A nanobody against a Streptomycetaceae acyl carrier protein

Target, the acyl carrier protein: MTNDIATVTAPEKRAACLAAVREALAQVLNQDTAEVGEEARIFDDLGLDSSSALEMLIVIEDELDLQFDVESLDMGDFATVGTLVDFVVNEAGS

Starting nanobody (VHH): QVQLVESGGGLVQAGGSLRLSCAASGITVSEYLMAWYRQDPGKQRALVARILESGYTRYDDSVKGRFTISRDNAKNTVHLQMNSLKPEDTAVYYCNAYNLGEMENYWGQGTQVTVSS

Predicted starting complex, target first:
């Protein structure tokens, strides 16, 4: 059994994805994000722009060894930390 | 009009090197997520490498340590240095430019890379 994100239970998978999102946020913002809640709005509350939001997603790809279909993204996929986590979980769920 | 034109492909023996170039017109490469993809016959395109506006890079695991993506903003070009080539690297290589905020996605016509054993 591999240790990749696709082989853990659903709650463990979501927790791992949330941790990856927070770590990617920390890299992009250059600050501690352990206290960032899922309701935080990525653009309005956290101050990312479309370029840094895309960078965050690519960092998450690297952390989780996933490959997202960036061609199908839109700004709504980055509404909140929680919606991004849900997107990441869905991409990992194959 | 936006154009991405790949060059530098060809036939090379296993263990050899190639350097691919993507010349862009109609866009400024430093404002885009630039990427190289490759496609085997009958398969979907697969990501090889990306370079973001910030300079952050990501590689597919199969090419890490062998391929390097880079960007030359003065020449408005993106490159893929391909070292230690293997027969499984044989594919058509495509340049891609993506911008999320503008909802723009551009592709080149591709360049063939063939690695013989």
């Amino acid at each position: 059994m591999t240790n990749d994100i696709a082989t853990v239970t659903a709650p463990e998978k979501r927790a791992a994805c949330l941790a990856a999102v927070r770590e990617a946020l920390a890299q992009v913002l250059n600050q501690d994000t352990a206290e960032v809640g899922e309701e935080a709005r990525i653009f309005d509350d956290l101050g990312l722009d479309s370029s840094s939001a895309l960078e965050m997603l690519i960092v998450i790809e690297d952390e989780l060894d996933l490959q997202f279909d960036v061609e199908s993204l839109d700004m709504g996929d980055f509404a909140t930390v929680g919606t991004l986590v849900d997107f990441v979980v869905n991409e990992a769920g194959s | 009009q936006v154009q991405l034109v790949e060059s530098g492909g060809g036939l090379v023996q296993a263990g050899g090197s190639l350097r691919l170039s993507c010349a862009a017109s109609g866009i400024t490469v430093s404002e885009y997520l630039m990427a190289w993809y490759r496609q085997d016959p009958g398969k979907q395109r697969a990501l090889v490498a990306r370079i973001l506006e910030s300079g952050y890079t990501r590689y597919d695991d199969s090419v890490k340590g062998r391929f390097t993506i880079s960007r030359d903003n003065a020449k408005n070009t993106v490159h893929l240095q391909m070292n230690s080539l293997k027969p499984e690297d044989t594919a058509v290589y495509y340049c891609n430019a993506y911008n999320l905020g503008e909802m723009e996605n551009y592709w080149g016509q591709g360049t063939q890379v063939t690695v013989s054993s």

The site ran from target Ser50 to Phe78, across helices and their connecting loops. It combined hydrophobic side chains, including Leu54, Ile58, Val70, Leu73, Met75 and Phe78, with acidic ones such as Glu55, Glu61, Asp62 and Glu71. The nanobody's CDR2 lay along the stretch from target Ser51 to Asp62, while CDR3 reached toward target Ser50 and the stretch from Val70 to Phe78. Residues are numbered sequentially along each chain, not by an antibody scheme.

All structures and binding changes described here are computational predictions, not experimental observations. Each step edited the best design so far, called the parent, and was compared with it.

Step 1. R50G + G101N was predicted to be severely damaging, and the variant could not be placed reliably on the target. In the parent, CDR2 Arg50 lay against target Ile58, formed a salt bridge with Glu61 and hydrogen-bonded to the Phe68 backbone, while CDR3 Gly101 only grazed target Ser50. Glycine cannot supply the arginine's side-chain interactions, which makes R50G a likely contributor, although this step could not separate the edits.

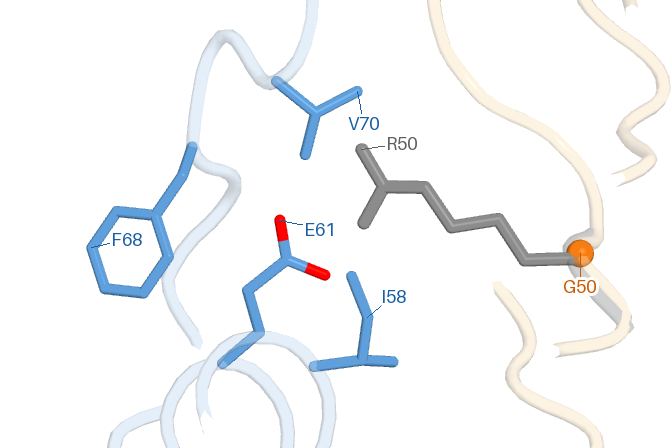
R50G near target Ile58, Glu61, Phe68 and Val70, with the variant laid onto the parent's pose, the old side chain in gray, the new in orange and target residues in blue. Throughout, dashed lines are the polar contacts of just the one model drawn; only those that persist from model to model count as bonds in the text.

Step 2. With Y98H, the nanobody was predicted to bind far more weakly. Its CDR3 Tyr98 had rested on target Leu54 and Val70 and made a hydrogen bond to the Val70 backbone. The variant gave no trustworthy complex to inspect, but a smaller, more polar ring is probably a poor cover for these aliphatic side chains.

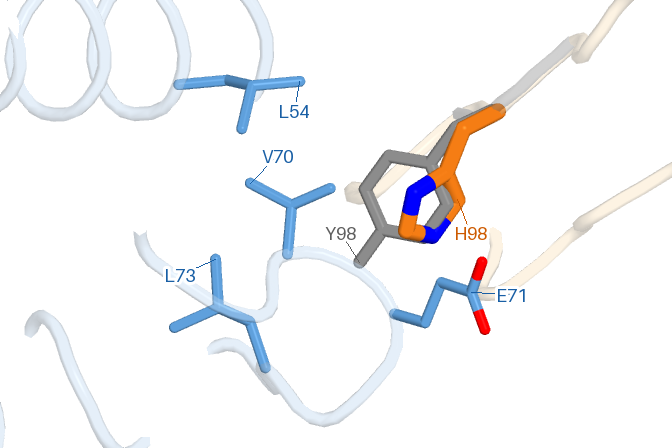
Y98H laid onto the parent's pose, with target Leu54, Val70, Glu71 and Leu73.

Step 3. L100F was predicted to weaken binding. Like the leucine before it, the CDR3 phenylalanine sat among target Ser50, Leu73, Asp74, Met75 and Phe78, so the extra bulk reached no new partners. Elsewhere, nanobody Arg50 lost its hydrogen bond to the target Phe68 backbone, which suggests that accommodating the ring shifted the nanobody a little.

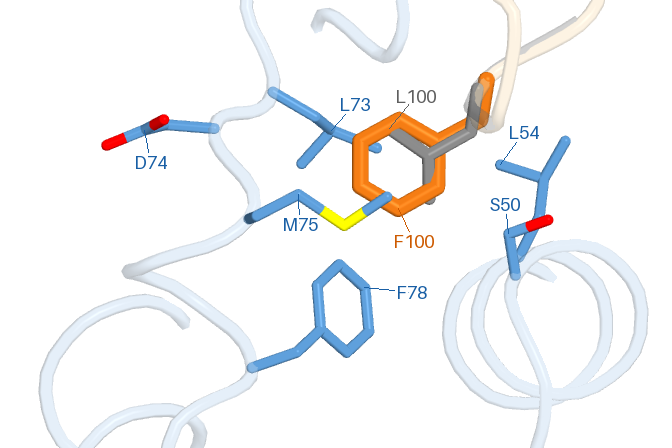
L100F among target Ser50, Leu54, Leu73, Asp74, Met75 and Phe78.

Step 4. For L52K + Y56H, the prediction was a large loss of binding, with no dependable docking geometry. Both positions lie in CDR2, where Leu52 had contacted target Glu55 and Ile58, and Tyr56 had covered target Ile58 and Val59. Lysine might seem a good partner for Glu55, but the pair also made the surface facing Ile58 more polar. Either edit, or both, could have been responsible.

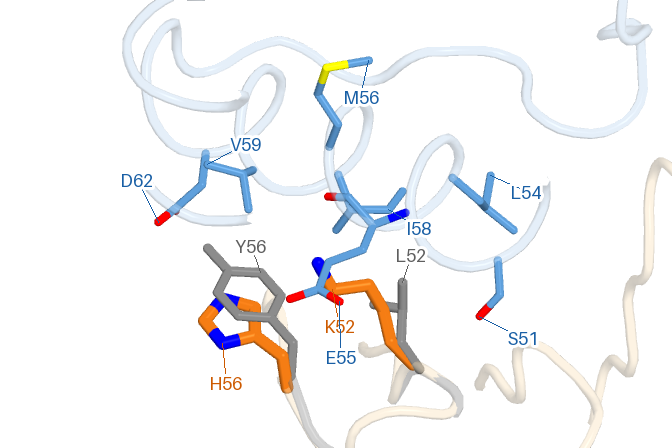
L52K + Y56H laid onto the parent's pose, with target Ser51, Leu54, Glu55, Met56, Ile58, Val59 and Asp62.

Step 5. E53I + Y56I was predicted to be highly damaging and left the binding mode uncertain. Isoleucine could not reproduce the hydrogen bond from CDR2 Glu53 to target Ser51. At position 56, it put a short, β-branched side chain where a ring had spanned target Ile58 and Val59. Neither change was tested alone, so their shares of the loss remained unknown.

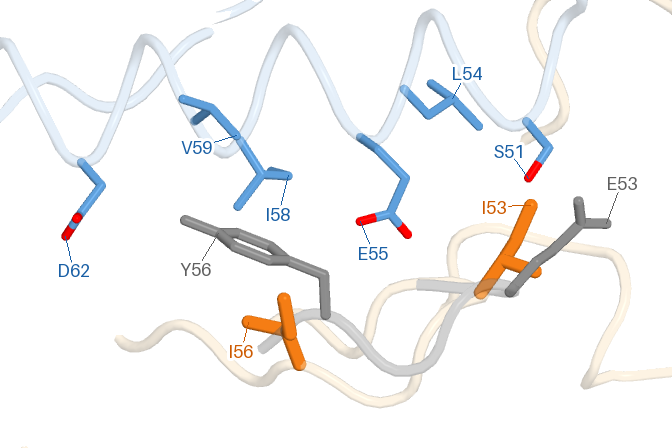
E53I + Y56I beside target Ser51, Leu54, Glu55, Ile58, Val59 and Asp62.

Step 6. G101N, on its own, was predicted to bind more weakly than the parent. The asparagine made fuller contact with target Ser50 than the glycine had, so the contacts did not explain the loss; the CDR3 loop may need glycine's backbone freedom. The penalty was smaller than in step 1, implying that removing nanobody Arg50 had added to the damage there.

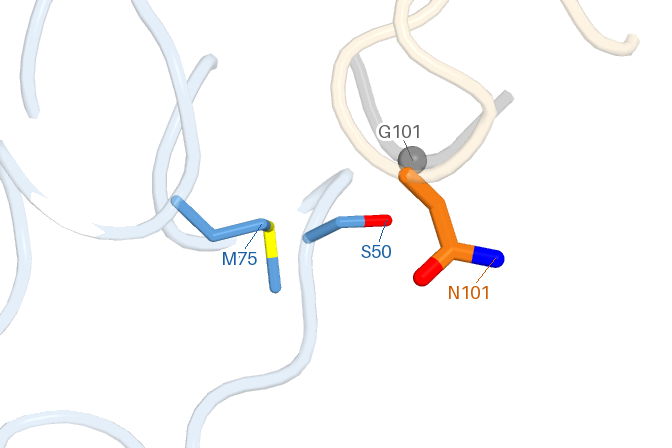
G101N with target Ser50 and Met75.

Step 7. Y98F was predicted to be advantageous, and the variant became the parent. Removing the hydroxyl cost the hydrogen bond to the target Val70 backbone, but the ring stayed on Leu54 and Val70 and also touched Glu71. That bond may not have repaid the cost of stripping water from a hydroxyl in such nonpolar surroundings.

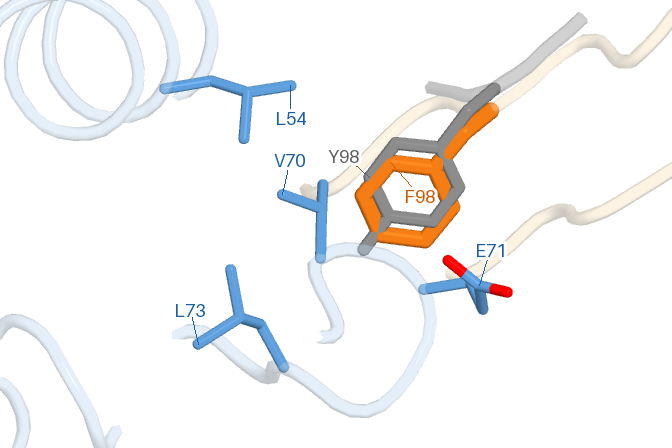
Y98F against target Leu54, Val70, Glu71 and Leu73.

Step 8. L100K brought a steep fall in predicted binding, and no convincing complex emerged. Nanobody Leu100 had occupied the patch formed by target Leu73, Met75 and Phe78, with Ser50 and Asp74 alongside. Burying a charged amine there would be costly, and the nearby aspartate apparently did not compensate.

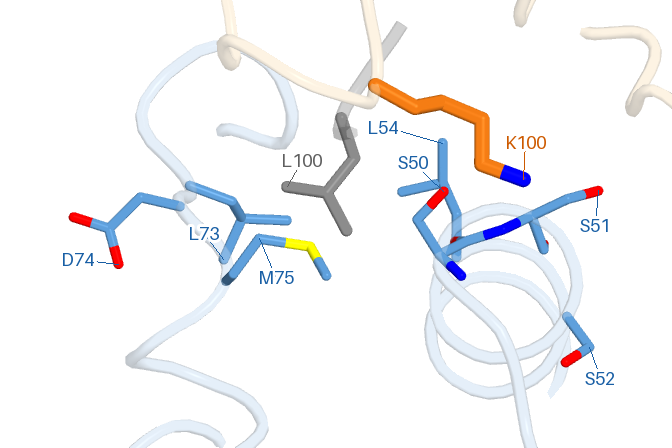
L100K laid onto the parent's pose, with target Ser50, Ser51, Ser52, Leu54, Leu73, Asp74 and Met75.

Step 9. The L52H variant was predicted to bind more tightly and was carried forward. Leucine had simply leaned on target Glu55 and Ile58, whereas histidine lay against Leu54 and Glu55 and hydrogen-bonded to the backbone at Ser51 and Glu55. Nanobody Leu33 picked up contact with target Ile58, while nanobody Arg58 lost a salt bridge to target Asp62. The gain plausibly came from a compact ring that could both lie against the helix and bond to its main chain.

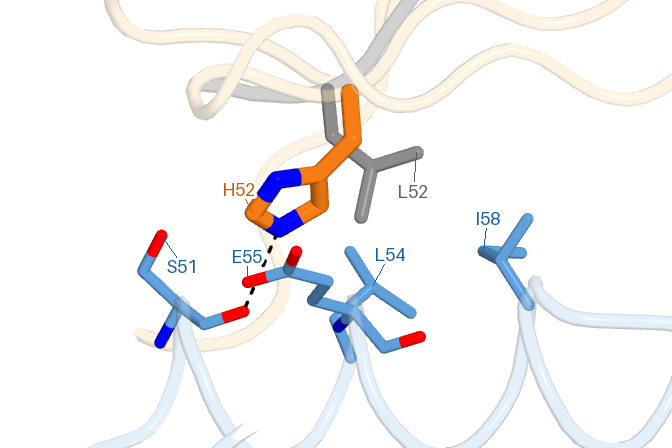
L52H beside target Ser51, Leu54, Glu55 and Ile58.

Step 10. F98V was predicted to do major damage, leaving the nanobody without a well-defined position on the target. Valine is hydrophobic but much shorter than phenylalanine, and it probably could not span target Leu54 and Val70 as the ring had. Nonpolar character alone did not seem to be enough here.

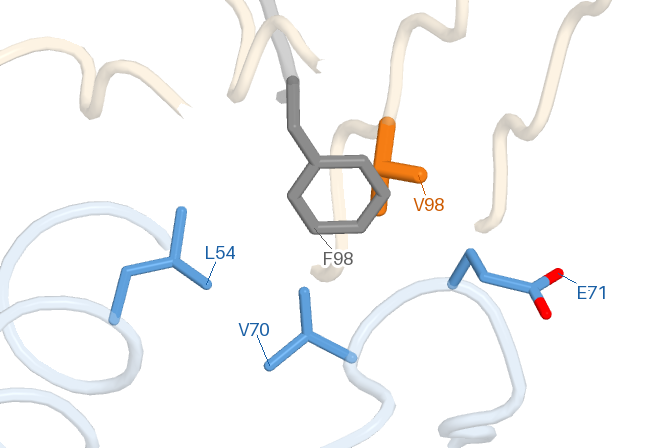
F98V with target Leu54, Val70 and Glu71.

Step 11. L100Q left the nanobody predicted to bind much more weakly, with no reliable pose. Glutamine is uncharged and not far from leucine in size, but its amide needs hydrogen-bond partners that the side chains of target Leu73, Met75 and Phe78 are ill suited to provide. Together with step 8, this suggested that the patch disfavors polar groups, charged or not.

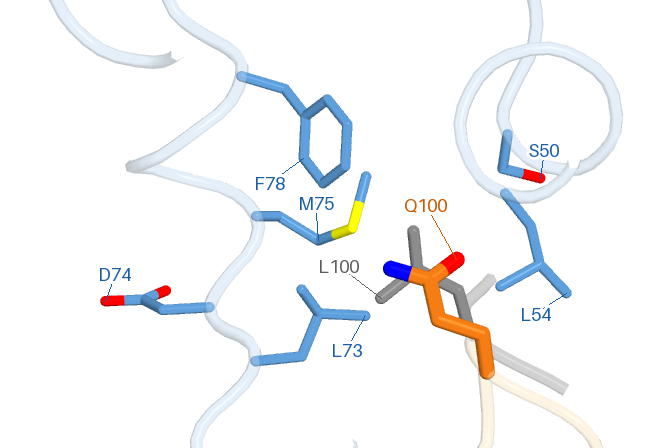
L100Q among target Ser50, Leu54, Leu73, Asp74, Met75 and Phe78.

Step 12. R50L + L100F was predicted to be very damaging, and the arrangement of the complex was left in doubt. Leucine at nanobody position 50 could in principle still touch target Ile58 and Val70, but it could not form the arginine's salt bridge to Glu61 or its bond to the Phe68 backbone. L100F alone had been less costly on an earlier parent, so losing the arginine probably deepened the penalty.

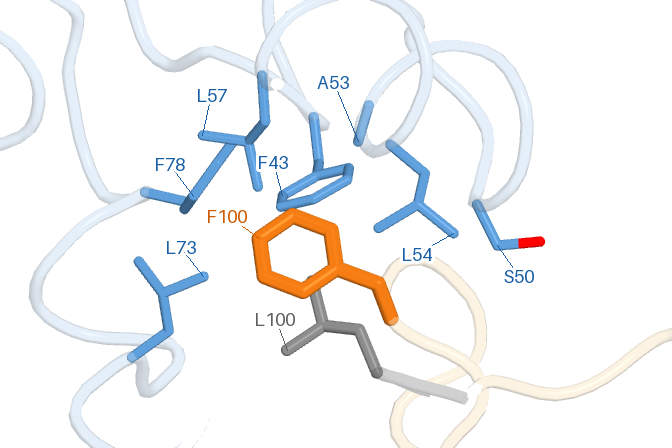
L100F with target Phe43, Ser50, Ala53, Leu54, Leu57, Leu73 and Phe78.

Step 13. With F98W, predicted binding was far weaker. The indole kept contact with target Leu54 and Val70 and extended to Leu73, but nanobody Leu100 lost its own contact with that leucine. The larger ring seemed to compete with its CDR3 neighbor for the same surface, which would put an upper limit on size at position 98.

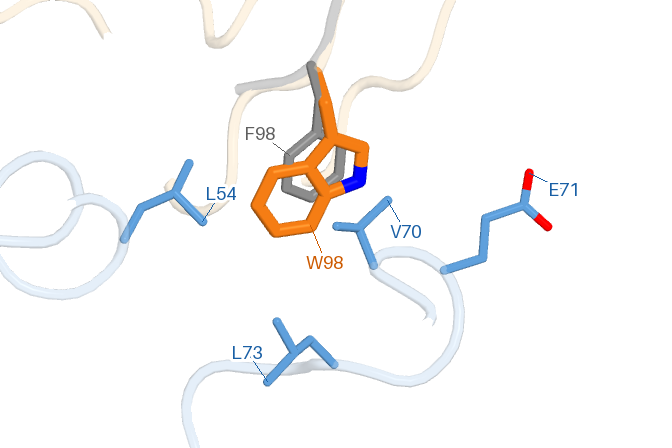
F98W against target Leu54, Val70, Glu71 and Leu73.

Step 14. Y56L + E102L was predicted to be advantageous and gave the next parent. Nanobody Leu56 kept the tyrosine's contact with target Ile58 but gave up Val59 and a hydrogen bond to Asp62. CDR3 position 102 had no persistent target contact before or after, although removing a glutamate may have eased repulsion from this acidic protein.

The surrounding interface also adjusted. Framework Tyr37 met target Glu71, nanobody His52 gained a hydrogen bond to target Ser51, and the nanobody's Gly101 backbone bonded to target Ser50. In exchange, nanobody Leu33 left target Ile58, nanobody Ser54 lost its bond to target Glu55, and nanobody Arg58 lost a salt bridge to target Asp65. The improvement could not be assigned to either edit alone.

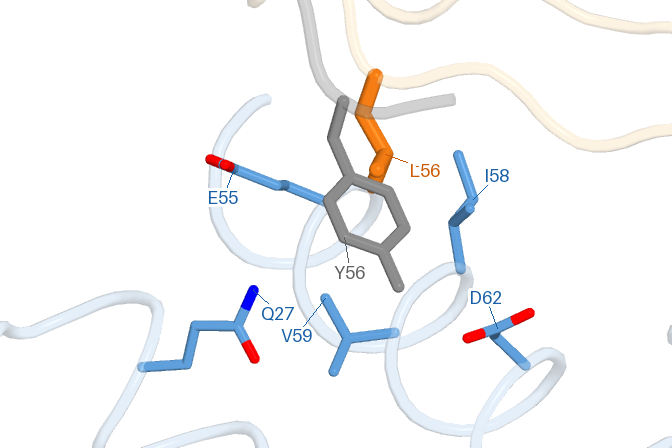
Y56L with target Gln27, Glu55, Ile58, Val59 and Asp62.

Step 15. L33I was predicted to weaken binding sharply, and no credible docked structure was obtained. CDR1 Leu33 had rested against target Leu54. That contact alone hardly explained so large a response to an isomer, though moving the branch closer to the backbone may have disturbed the nanobody's neighboring side chains.

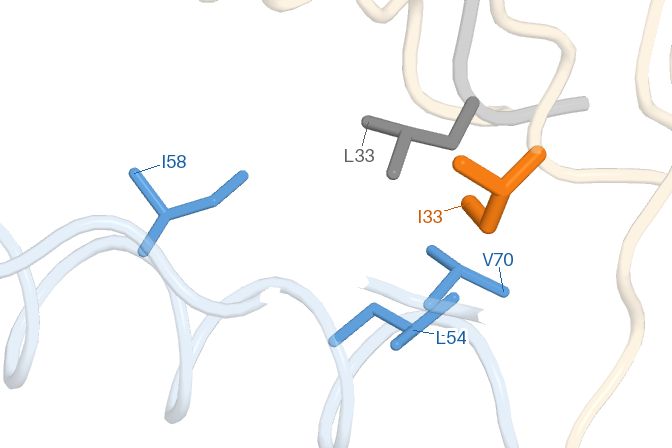
L33I near target Leu54, Ile58 and Val70.

Step 16. For H52I, the predicted effect was strongly damaging. Isoleucine still touched target Glu55 and Ile58, but it lost the histidine's contact with Leu54 and its hydrogen bonds to Ser51 and the helix backbone. The bonds from nanobody Glu53 to target Ser51 and from the nanobody's Gly101 backbone to target Ser50 disappeared too. His52 therefore appeared to support a wider polar network at this end of the helix.

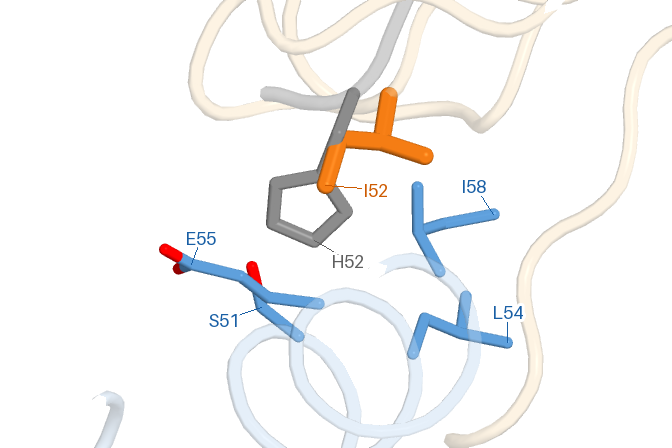
H52I beside target Ser51, Leu54, Glu55 and Ile58.

Step 17. R58K was predicted to be tolerated, with essentially no change in binding, and the parent was kept. The CDR2 lysine retained contact with target Glu61 and the hydrogen bond to the Leu66 backbone. It lost the arginine's salt bridge and backbone bond to Glu61, along with its contacts with target Ile58 and Asp62, and nanobody Arg50 also parted from Ile58. These interactions apparently added little, perhaps because a positive charge remained beside the acidic cluster.

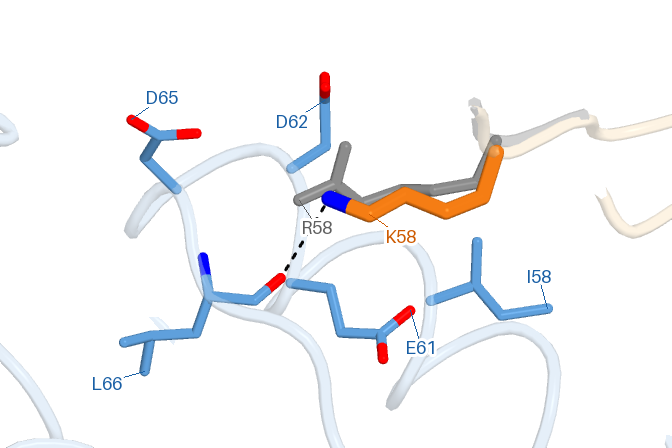
R58K with target Ile58, Glu61, Asp62, Asp65 and Leu66.

Step 18. The F98N variant was predicted to bind far more weakly and had no settled pose. A small polar amide replaced the ring that had lain across target Leu54, Val70 and Glu71. It probably failed to match either the size or the nonpolar character of that surface, consistent with the histidine and valine results.

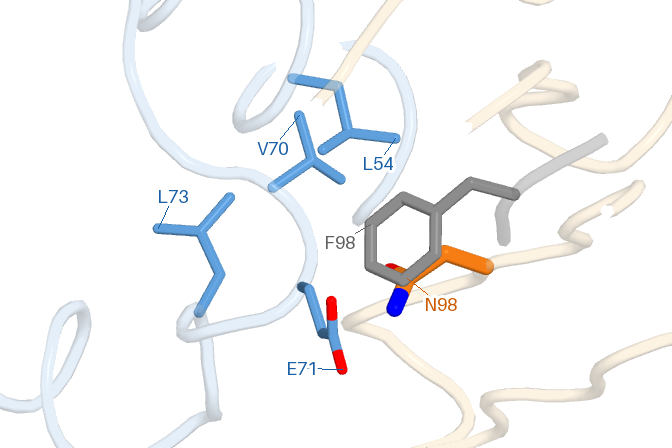
F98N with target Leu54, Val70, Glu71 and Leu73.

Step 19. H52W was predicted to be severely damaging, and the nanobody's placement became unreliable. Histidine had fitted against target Leu54, Glu55 and Ile58 while bonding to Ser51 and the main chain. Tryptophan also has a ring NH, but it was probably too bulky to present it in the same geometry.

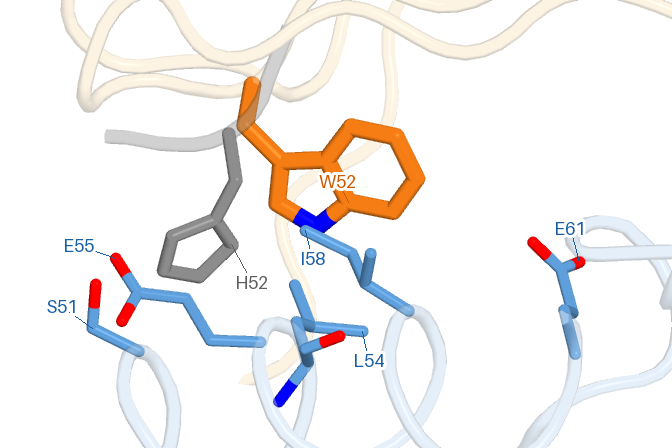
H52W beside target Ser51, Leu54, Glu55, Ile58 and Glu61.

The best design overall was the one from step 14, carrying L52H + Y56L + Y98F + E102L. It was predicted to bind far more tightly than the starting nanobody, with a confidently modelled interface.

Final nanobody: QVQLVESGGGLVQAGGSLRLSCAASGITVSEYLMAWYRQDPGKQRALVARIHESGLTRYDDSVKGRFTISRDNAKNTVHLQMNSLKPEDTAVYYCNAFNLGLMENYWGQGTQVTVSS

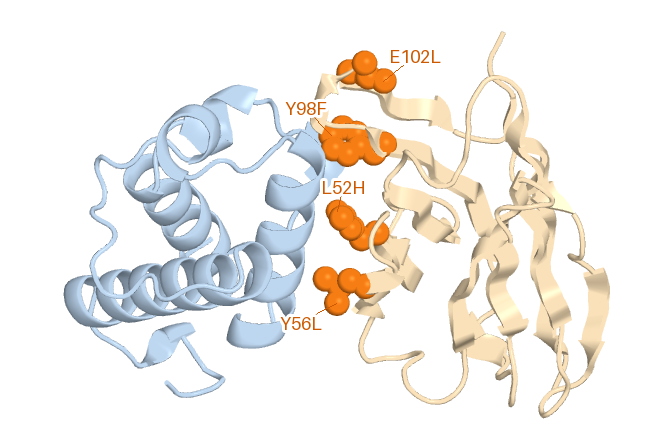
The whole final complex, with the target in pale blue, the nanobody in pale orange and the side chains that differ from the start as orange spheres.

For this target, the predictions favor a closely fitted hydrophobic center. Nanobody position 98 was best served by phenylalanine over target Leu54 and Val70, with tyrosine next and smaller, more polar or larger replacements far behind. Position 100 favored leucine against target Leu73, Met75 and Phe78; an aromatic ring was worse and polar side chains much worse. Leucine was also preferred to isoleucine at position 33, beside target Leu54.

Around that center, the predictions favor specific polar interactions. Histidine at nanobody position 52 bonded to target Ser51 and the helix backbone, and it outperformed both aliphatic side chains and tryptophan. Nanobody Arg50, linking target Glu61 and the Phe68 backbone, looks worth keeping, though it was only replaced alongside other edits. Position 58 accepted either arginine or lysine near target Glu61, and position 101 favored glycine over asparagine beside target Ser50. Leucines at positions 56 and 102 were favored as a pair. The main things to avoid are polar groups at 98 and 100, extra bulk at 52, 98 and 100, and β-branched replacements at 33, 52 and 98.